# An antibody Fv against a MOSC domain-containing protein

Target, a MOSC domain-containing protein from an Acidimicrobiia bacterium: MAHVTGIHISEDTWPGRPHSVEEVEAIAGQGLVGDRKFGARRQISIVSTEELDEAAAKLGDAIPMGSTRRQITISEGRFTREPGSAIRLGDVVVEVAGDCSPCDEMEESVGPGARAALVQLGGVVGAIVEGGVIRVGDPVEFE

Starting Fv, numbered sequentially along each chain: VH: DVQLQESGPSLVKPSQTLSLTCSVTGDTDDDDRRSWIRKFPGNRLEYMGYVAYNGSAFYNPSLKSRISITRDTSKNQYYLDLNSVTTEDTATYYCANEGFKYWGQGTLVTVSA VL: DIVLTQSPATLSVTPGNSVSLSCRASQSISDRLHWYQQKSHESPRLLIKYASERLSGIPSRFRGRGRGTRFRLSINSVETEDFGMYFCQQSKNLNLTFGGGTKLEIK

Co-folded model of the target and the binder:
Amino acid sequence: MAHVTGIHISEDTWPGRPHSVEEVEAIAGQGLVGDRKFGARRQISIVSTEELDEAAAKLGDAIPMGSTRRQITISEGRFTREPGSAIRLGDVVVEVAGDCSPCDEMEESVGPGARAALVQLGGVVGAIVEGGVIRVGDPVEFE
Amino acid sequence: DVQLQESGPSLVKPSQTLSLTCSVTGDTDDDDRRSWIRKFPGNRLEYMGYVAYNGSAFYNPSLKSRISITRDTSKNQYYLDLNSVTTEDTATYYCANEGFKYWGQGTLVTVSA
Amino acid sequence: DIVLTQSPATLSVTPGNSVSLSCRASQSISDRLHWYQQKSHESPRLLIKYASERLSGIPSRFRGRGRGTRFRLSINSVETEDFGMYFCQQSKNLNLTFGGGTKLEIK
């Protein structure tokens, strides 16, 4: 069964270094409380260890948790990147909006070649449709 | 790959409202907070605040009673309104993305009778 | 407000020599300190984020160091294109503040 393995947020206004937390409040329509992206268009980003392991094999190097700059890491699963599917993180429900595309900041964080390795493996972005608290260890369901 | 451009009047009279527009092109769906910064004569920079995609804002406490930053996402624009200006509000006004990697060219606004 | 004090106000240097610019914070800001260059008639240009991380395209002669309350920007072997204003800026909280700047000018 898939579960939340990591949560990374940045409390700075600067796009930069996420840090790990054990829990975070999710507000429907807005984002993760205390994260610099609260109120942004893309309310939440989710990546899976299953997809990251495939990306790491393609890269030929490790991809440390949090280095991709995605907020929620889950233990397993492959995402549907088409809009409209849902992911439940404990009591929180996320509607997938699309692929979380690799960017220059992600490649600088992970290393050379990461952009290519993470194509279709770097997770998804979505909108929070039911809020609550997300905790490390919470069950994950693809709905 | 974001481009920002300030527009608005270059001269404003004391006690009036200074109103500026920042037009944004090349933006992505992962929208950053949209900021205003001003530079006074003598090279002093002051952060004025931001507006987020959902309309929530942060304002510099020194300006809080006079400032409003808003946005129109359908036009990919955001706005600065600064009420009750004085000659001390004479400055070059910049709009910038979150992270301050991309800045507009700046627009000088003079407050004078 | 977190006050950033930059020193010296002006540095005169002959191209080829090295300089070090200082930024001191009124309280600890860990590594939340960023450096900008601004030349005449241009917008500020971000050089270094988080005290020591150069942005892509910034020459390696620019080097940032520091943590807590004391920060420095070094420029090894100054080139003529480096002259202008340099500002530090903190991001420890949402009320972002800038230092007063150091003018780097030709000797």

All structures and binding effects described here are predicted by computation, not measured.

## VH A52Y+N54S+E98Q

Against this target, VH A52Y+N54S+E98Q is predicted to be unfavorable. In the starting design, VH A52 makes no lasting contact, VH N54 pairs backbones with target G39, and VH E98 in CDR-H3 forms a salt bridge with target R36. Neutral glutamine cannot keep that bridge, but the variant has no reliable pose, so the cause is uncertain. The starting design remains the parent.

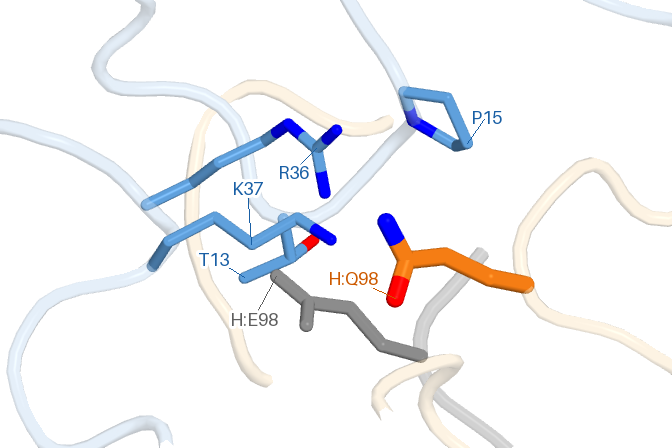
VH E98Q near target R36 and K37, with the old side chain gray, the new one orange and target residues blue. These views use one predicted model apiece and draw its polar contacts as dashes; the text goes by what most predictions agree on, which may be fewer bonds.

## VH E98D + VL L94K

Here VH E98D + VL L94K raises predicted binding. The shorter aspartate keeps the bridge to target R36, while lysine in CDR-L3 only grazes target T13, where leucine had packed. VL Q89 gains contact with target W14, and VH D29 adds a backbone hydrogen bond to target R42. The Fv may sit better overall, though neither mutation can be credited alone. This design becomes the parent.

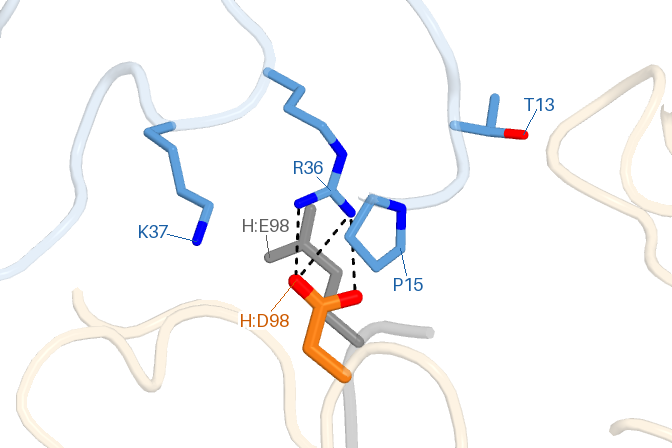
VH E98D near target R36 and K37.

## VH R33K + VL D31E+R32K

VH R33K + VL D31E+R32K is evaluated for binding, and the predicted call is neutral. VH K33 hydrogen-bonds to the backbone of target R36 but, like arginine, puts a positive charge beside it. In CDR-L1, VL D31E loses a salt bridge to target R17, while VL R32K exchanges proximity to R17 for a bridge to target D12. These changes may cancel, and the parent stays.

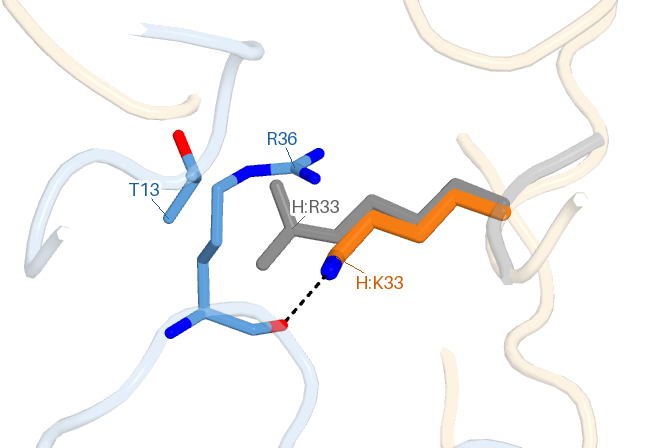
VH R33K near target T13 and R36.

## VH D29S + VL E53S

When introduced into the parent, VH D29S + VL E53S has little effect on predicted binding. The serines give up salt bridges from VH D29 to target R42 and from VL E53 to target R17. Neither bridge seems essential, perhaps because water competes for charges on surface loops. The parent is retained.

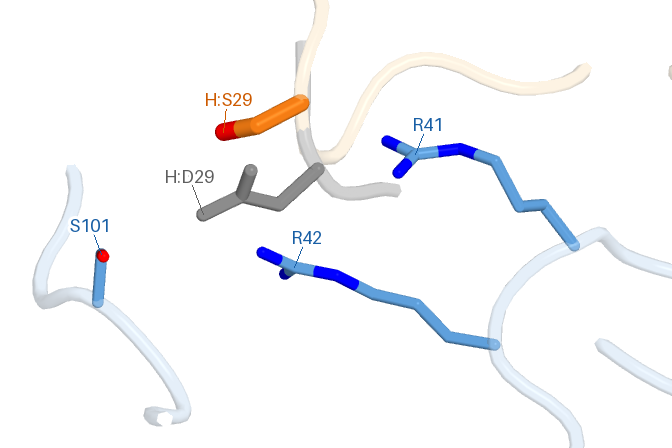
VH D29S near target R41 and R42.

## VH R33L

For binding to the target, VH R33L is predicted to be neutral. Leucine removes the CDR-H1 positive charge beside target R36 and lightly brushes R36 and target T13. Any relief may be offset elsewhere, as VH D30 loses its backbone hydrogen bond to target K37. The parent is unchanged.

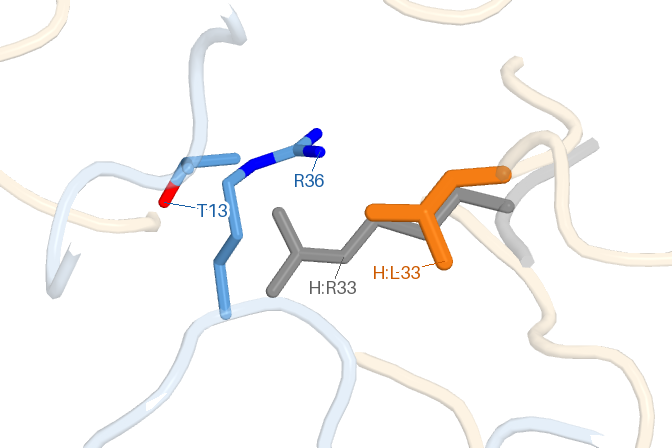
VH R33L near target T13 and R36.

## VH D98E + VL R32Y+K94L

Here VH D98E + VL R32Y+K94L lowers predicted binding. VH E98 bridges target K37 as well as R36, VL Y32 hydrogen-bonds to target E11, and VL L94 again rests on target T13. However, VL Q89 leaves target W14, and VH D30 nears the like-charged target E105. The design undoes the earlier favorable pair, which may explain the decline, although the tyrosine could contribute. The parent stays.

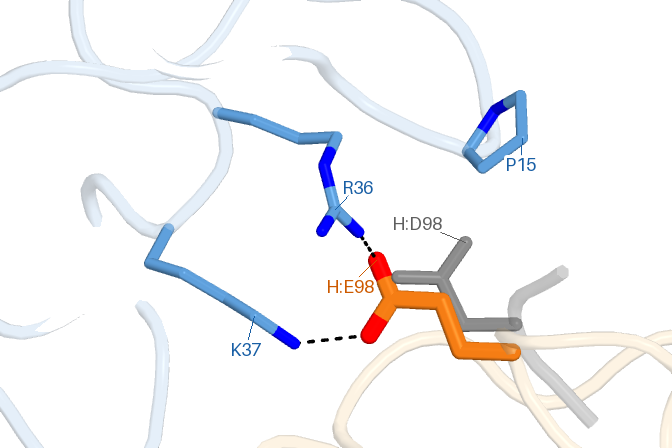
VH D98E near target P15, R36 and K37.

## VH D29L+D98E + VL K94E

On evaluation, the predicted call for VH D29L+D98E + VL K94E is strongly unfavorable. Leucine removes the charge paired with target R42, the acid facing target R36 lengthens, and the charge beside target T13 reverses. The complex cannot be modelled reliably. Since serine was tolerated at VH 29, losing that bridge alone is an unlikely explanation. The mutations are dropped.

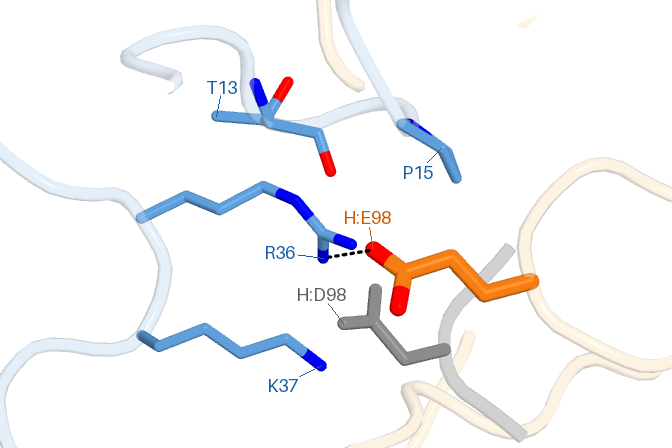
VH D98E near target T13, P15, R36 and K37.

## VH D30E

When introduced alone, VH D30E improves predicted binding. This CDR-H1 residue loses its backbone hydrogen bond to target K37 and just reaches target R41, while VH R33 gains a hydrogen bond to the target R36 backbone. A longer acid plausibly suits this basic loop, though the contacts explain the gain only partly. This design becomes the parent.

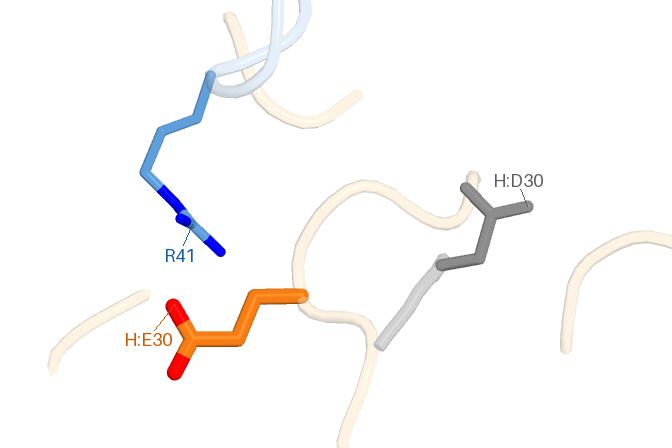
VH D30E near target R41, with the old binder laid onto the new pose.

## VL Y50R+E53S+S91Y

Against the target, VL Y50R+E53S+S91Y is predicted to be strongly unfavorable. In the parent, VL Y50 in CDR-L2 lies across target W14, G16 and R17 and hydrogen-bonds to the target P15 backbone. VL E53 bridges R17, and VL S91 nestles against W14. No dependable pose emerges for the variant. VL E53S was tolerated earlier, so arginine repelling R17 or tyrosine crowding W14 is the likelier cause. The parent stands.

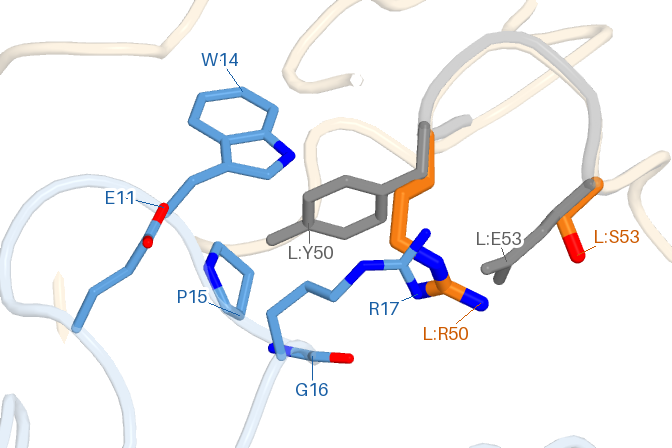
VL Y50R and E53S near target W14, P15, G16 and R17, with the variant laid onto the parent's pose.

## VL N93G+L96V

Here VL N93G+L96V lowers predicted binding. In CDR-L3, residue 93 skims target T13 both before and after, but valine at 96 no longer reaches target W14 as leucine did. Lost hydrophobic contact with the indole is a plausible cause, though it is not isolated. The parent is kept.

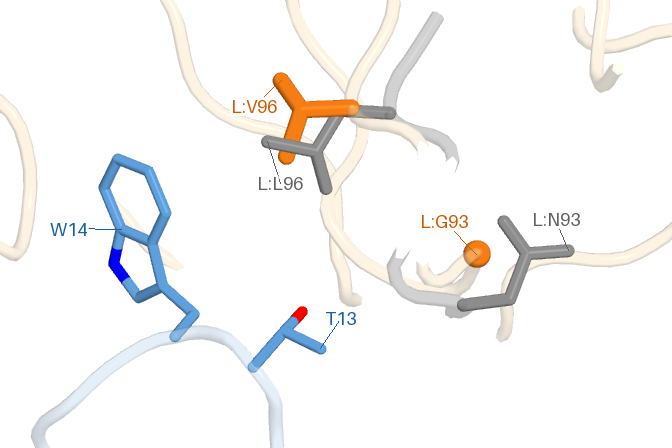
VL L96V and N93G near target T13 and W14.

## VH R33L+N54Q + VL N93G

VH R33L+N54Q + VL N93G is assessed next, and the predicted call is favorable. VH R33L gives up polar contacts with target D12 and R36, but removes a like charge beside R36. In CDR-H2, the longer VH Q54 keeps contact with target G39, pairs backbones with it, and hydrogen-bonds to the main chain of target G29 and A40.

VL G93, previously a marginal contact, makes backbone hydrogen bonds to target D12 and T13, perhaps because glycine allows a closer approach. VL R32 now bridges D12. The gain belongs to the combination, which becomes the parent.

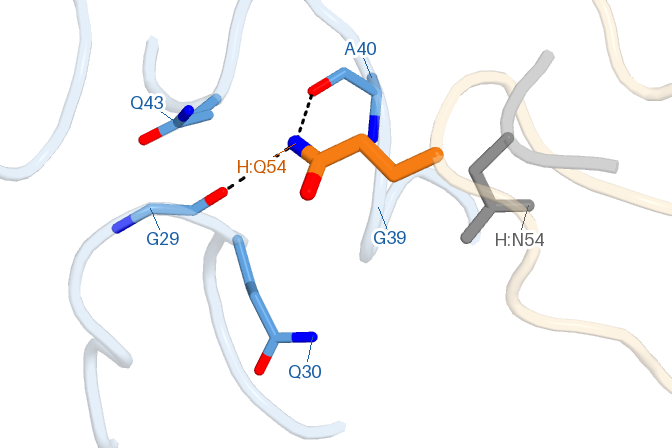
VH N54Q near target G29, G39 and A40.

## VH Y53L + VL E53D

When introduced together, VH Y53L + VL E53D severely impairs predicted binding. The parent's VH Y53 lies against target A40 and R41, and VL E53 bridges target R17. The variant's placement is too uncertain to read. Because VL 53 earlier tolerated serine, suspicion falls on losing the aromatic ring, which suits an arginine neighbor. The parent stays.

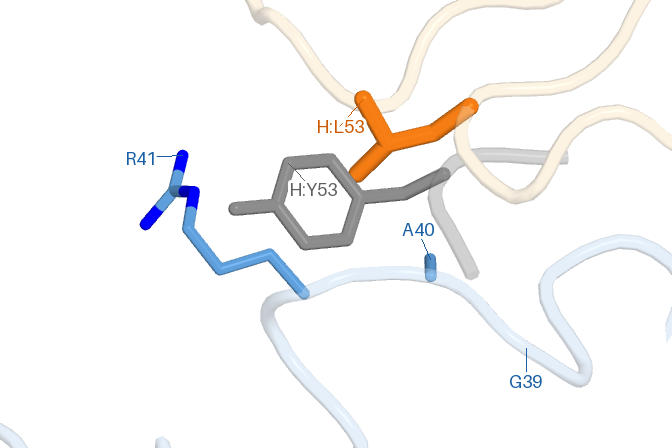
VH Y53L near target G39, A40 and R41.

## VL R32E

For binding to the target, VL R32E is predicted to be strongly unfavorable. The salt bridge with target D12 gives way to two neighboring negative charges, and VL G93 loses its hydrogen bonds to target D12 and T13. Repulsion probably disturbs the fit along this loop. The mutation is dropped.

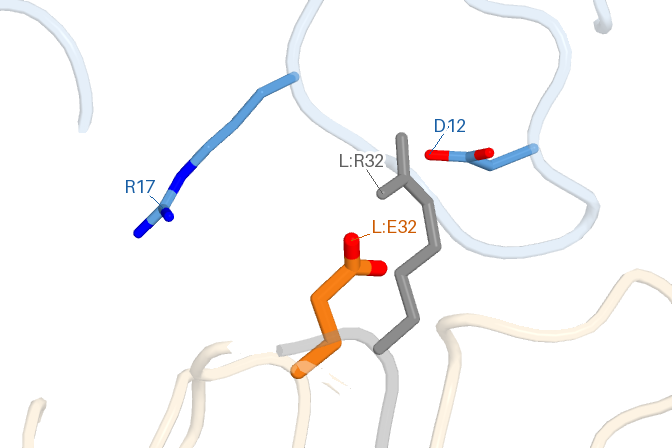
VL R32E near target D12 and R17.

## VH Y50F+G99N+F100D

Here VH Y50F+G99N+F100D sharply lowers predicted binding. In the parent, VH Y50 contacts target T13, VH G99 lies just beside target W14 and P15, and VH F100 rests on W14. The variant yields no trustworthy pose. Placing a charge against the indole seems costly, but added bulk at 99 or the missing hydroxyl at 50 may also matter. The parent is retained.

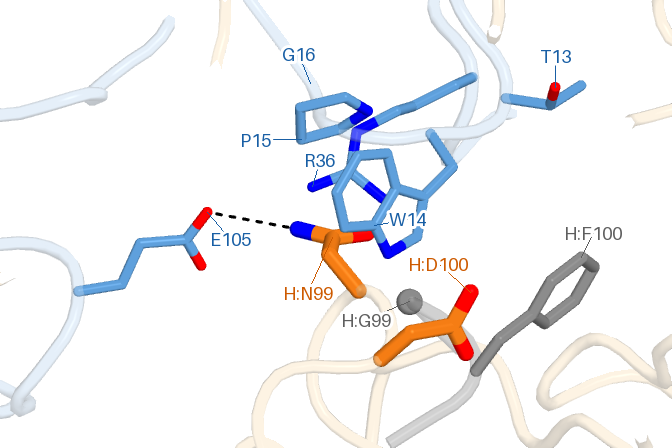
VH G99N and F100D near target W14, P15 and R36.

## VH Q54L + VL D31E+R32S

The predicted call for VH Q54L + VL D31E+R32S is neutral. VH L54 loses glutamine's side-chain hydrogen bonds but keeps the backbone pairing with target G39 and packs against target A40. VH A52 and Y53 also gain contact with G39, possibly offsetting lost VL bridges to target D12 and R17. Tolerance of serine at VL 32 suggests that glutamate's penalty there comes mostly from repulsion. The parent stays.

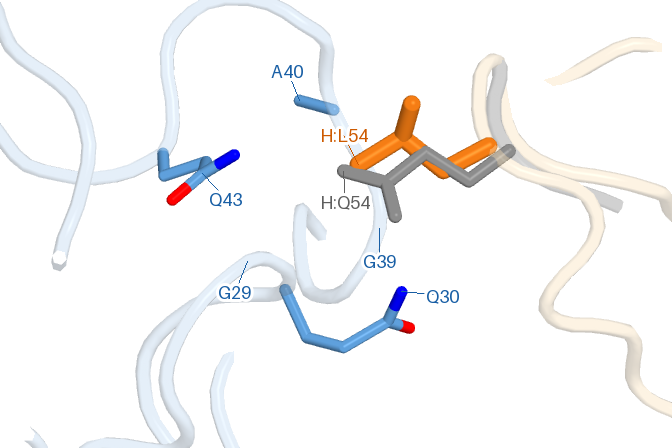
VH Q54L near target G29, G39 and A40.

## The resulting Fv

The best design carries VH D30E+R33L+N54Q+E98D + VL N93G+L94K. It is predicted to bind far better than the start, with a confidently modelled interface.

Final sequence: VH: DVQLQESGPSLVKPSQTLSLTCSVTGDTDEDDLRSWIRKFPGNRLEYMGYVAYQGSAFYNPSLKSRISITRDTSKNQYYLDLNSVTTEDTATYYCANDGFKYWGQGTLVTVSA VL: DIVLTQSPATLSVTPGNSVSLSCRASQSISDRLHWYQQKSHESPRLLIKYASERLSGIPSRFRGRGRGTRFRLSINSVETEDFGMYFCQQSKGKNLTFGGGTKLEIK

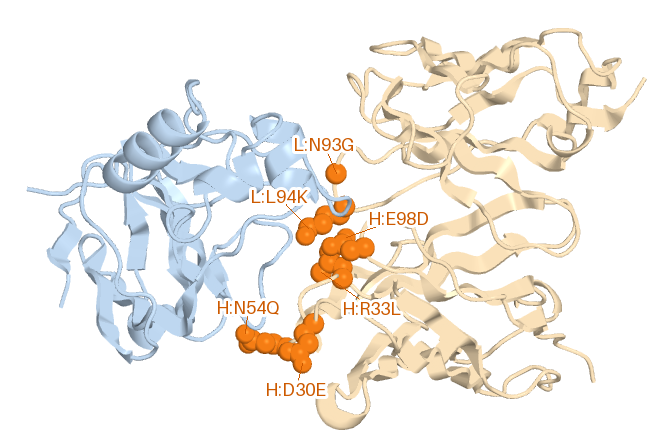
The final complex, with the target pale blue, the binder pale orange and side chains that differ from the start as orange spheres.

## What the target wants

The predictions favor a hydrophobic and aromatic surround for target W14, supplied by VH F100 and VL H34, L46, Y50 and L96, with small residues kept at VH 99 and VL 91. Along target D12 and T13, the best design uses glycine at VL 93, lysine at VL 94 and arginine at VL 32, although that arginine appears replaceable.

The target's basic loop from R36 to R42 is best met by aspartate at VH 98, glutamate at VH 30 and tyrosine at VH 53. In the final model, VH E30 bridges target R41 and VH D31 bridges target R42. VH 54 pairs its backbone with target G39 as either glutamine or leucine, and VH 33 needs no charge. The bridges from VH 29, VL 31 and VL 53 appear less critical.

The clearest thing to avoid is an acid at VL 32, facing target D12. With less certainty, since these mutations come in groups, the predictions also disfavor removing the aromatics at VH 53, VH 100 or VL 50, shortening VL L96, and neutralizing VH 98.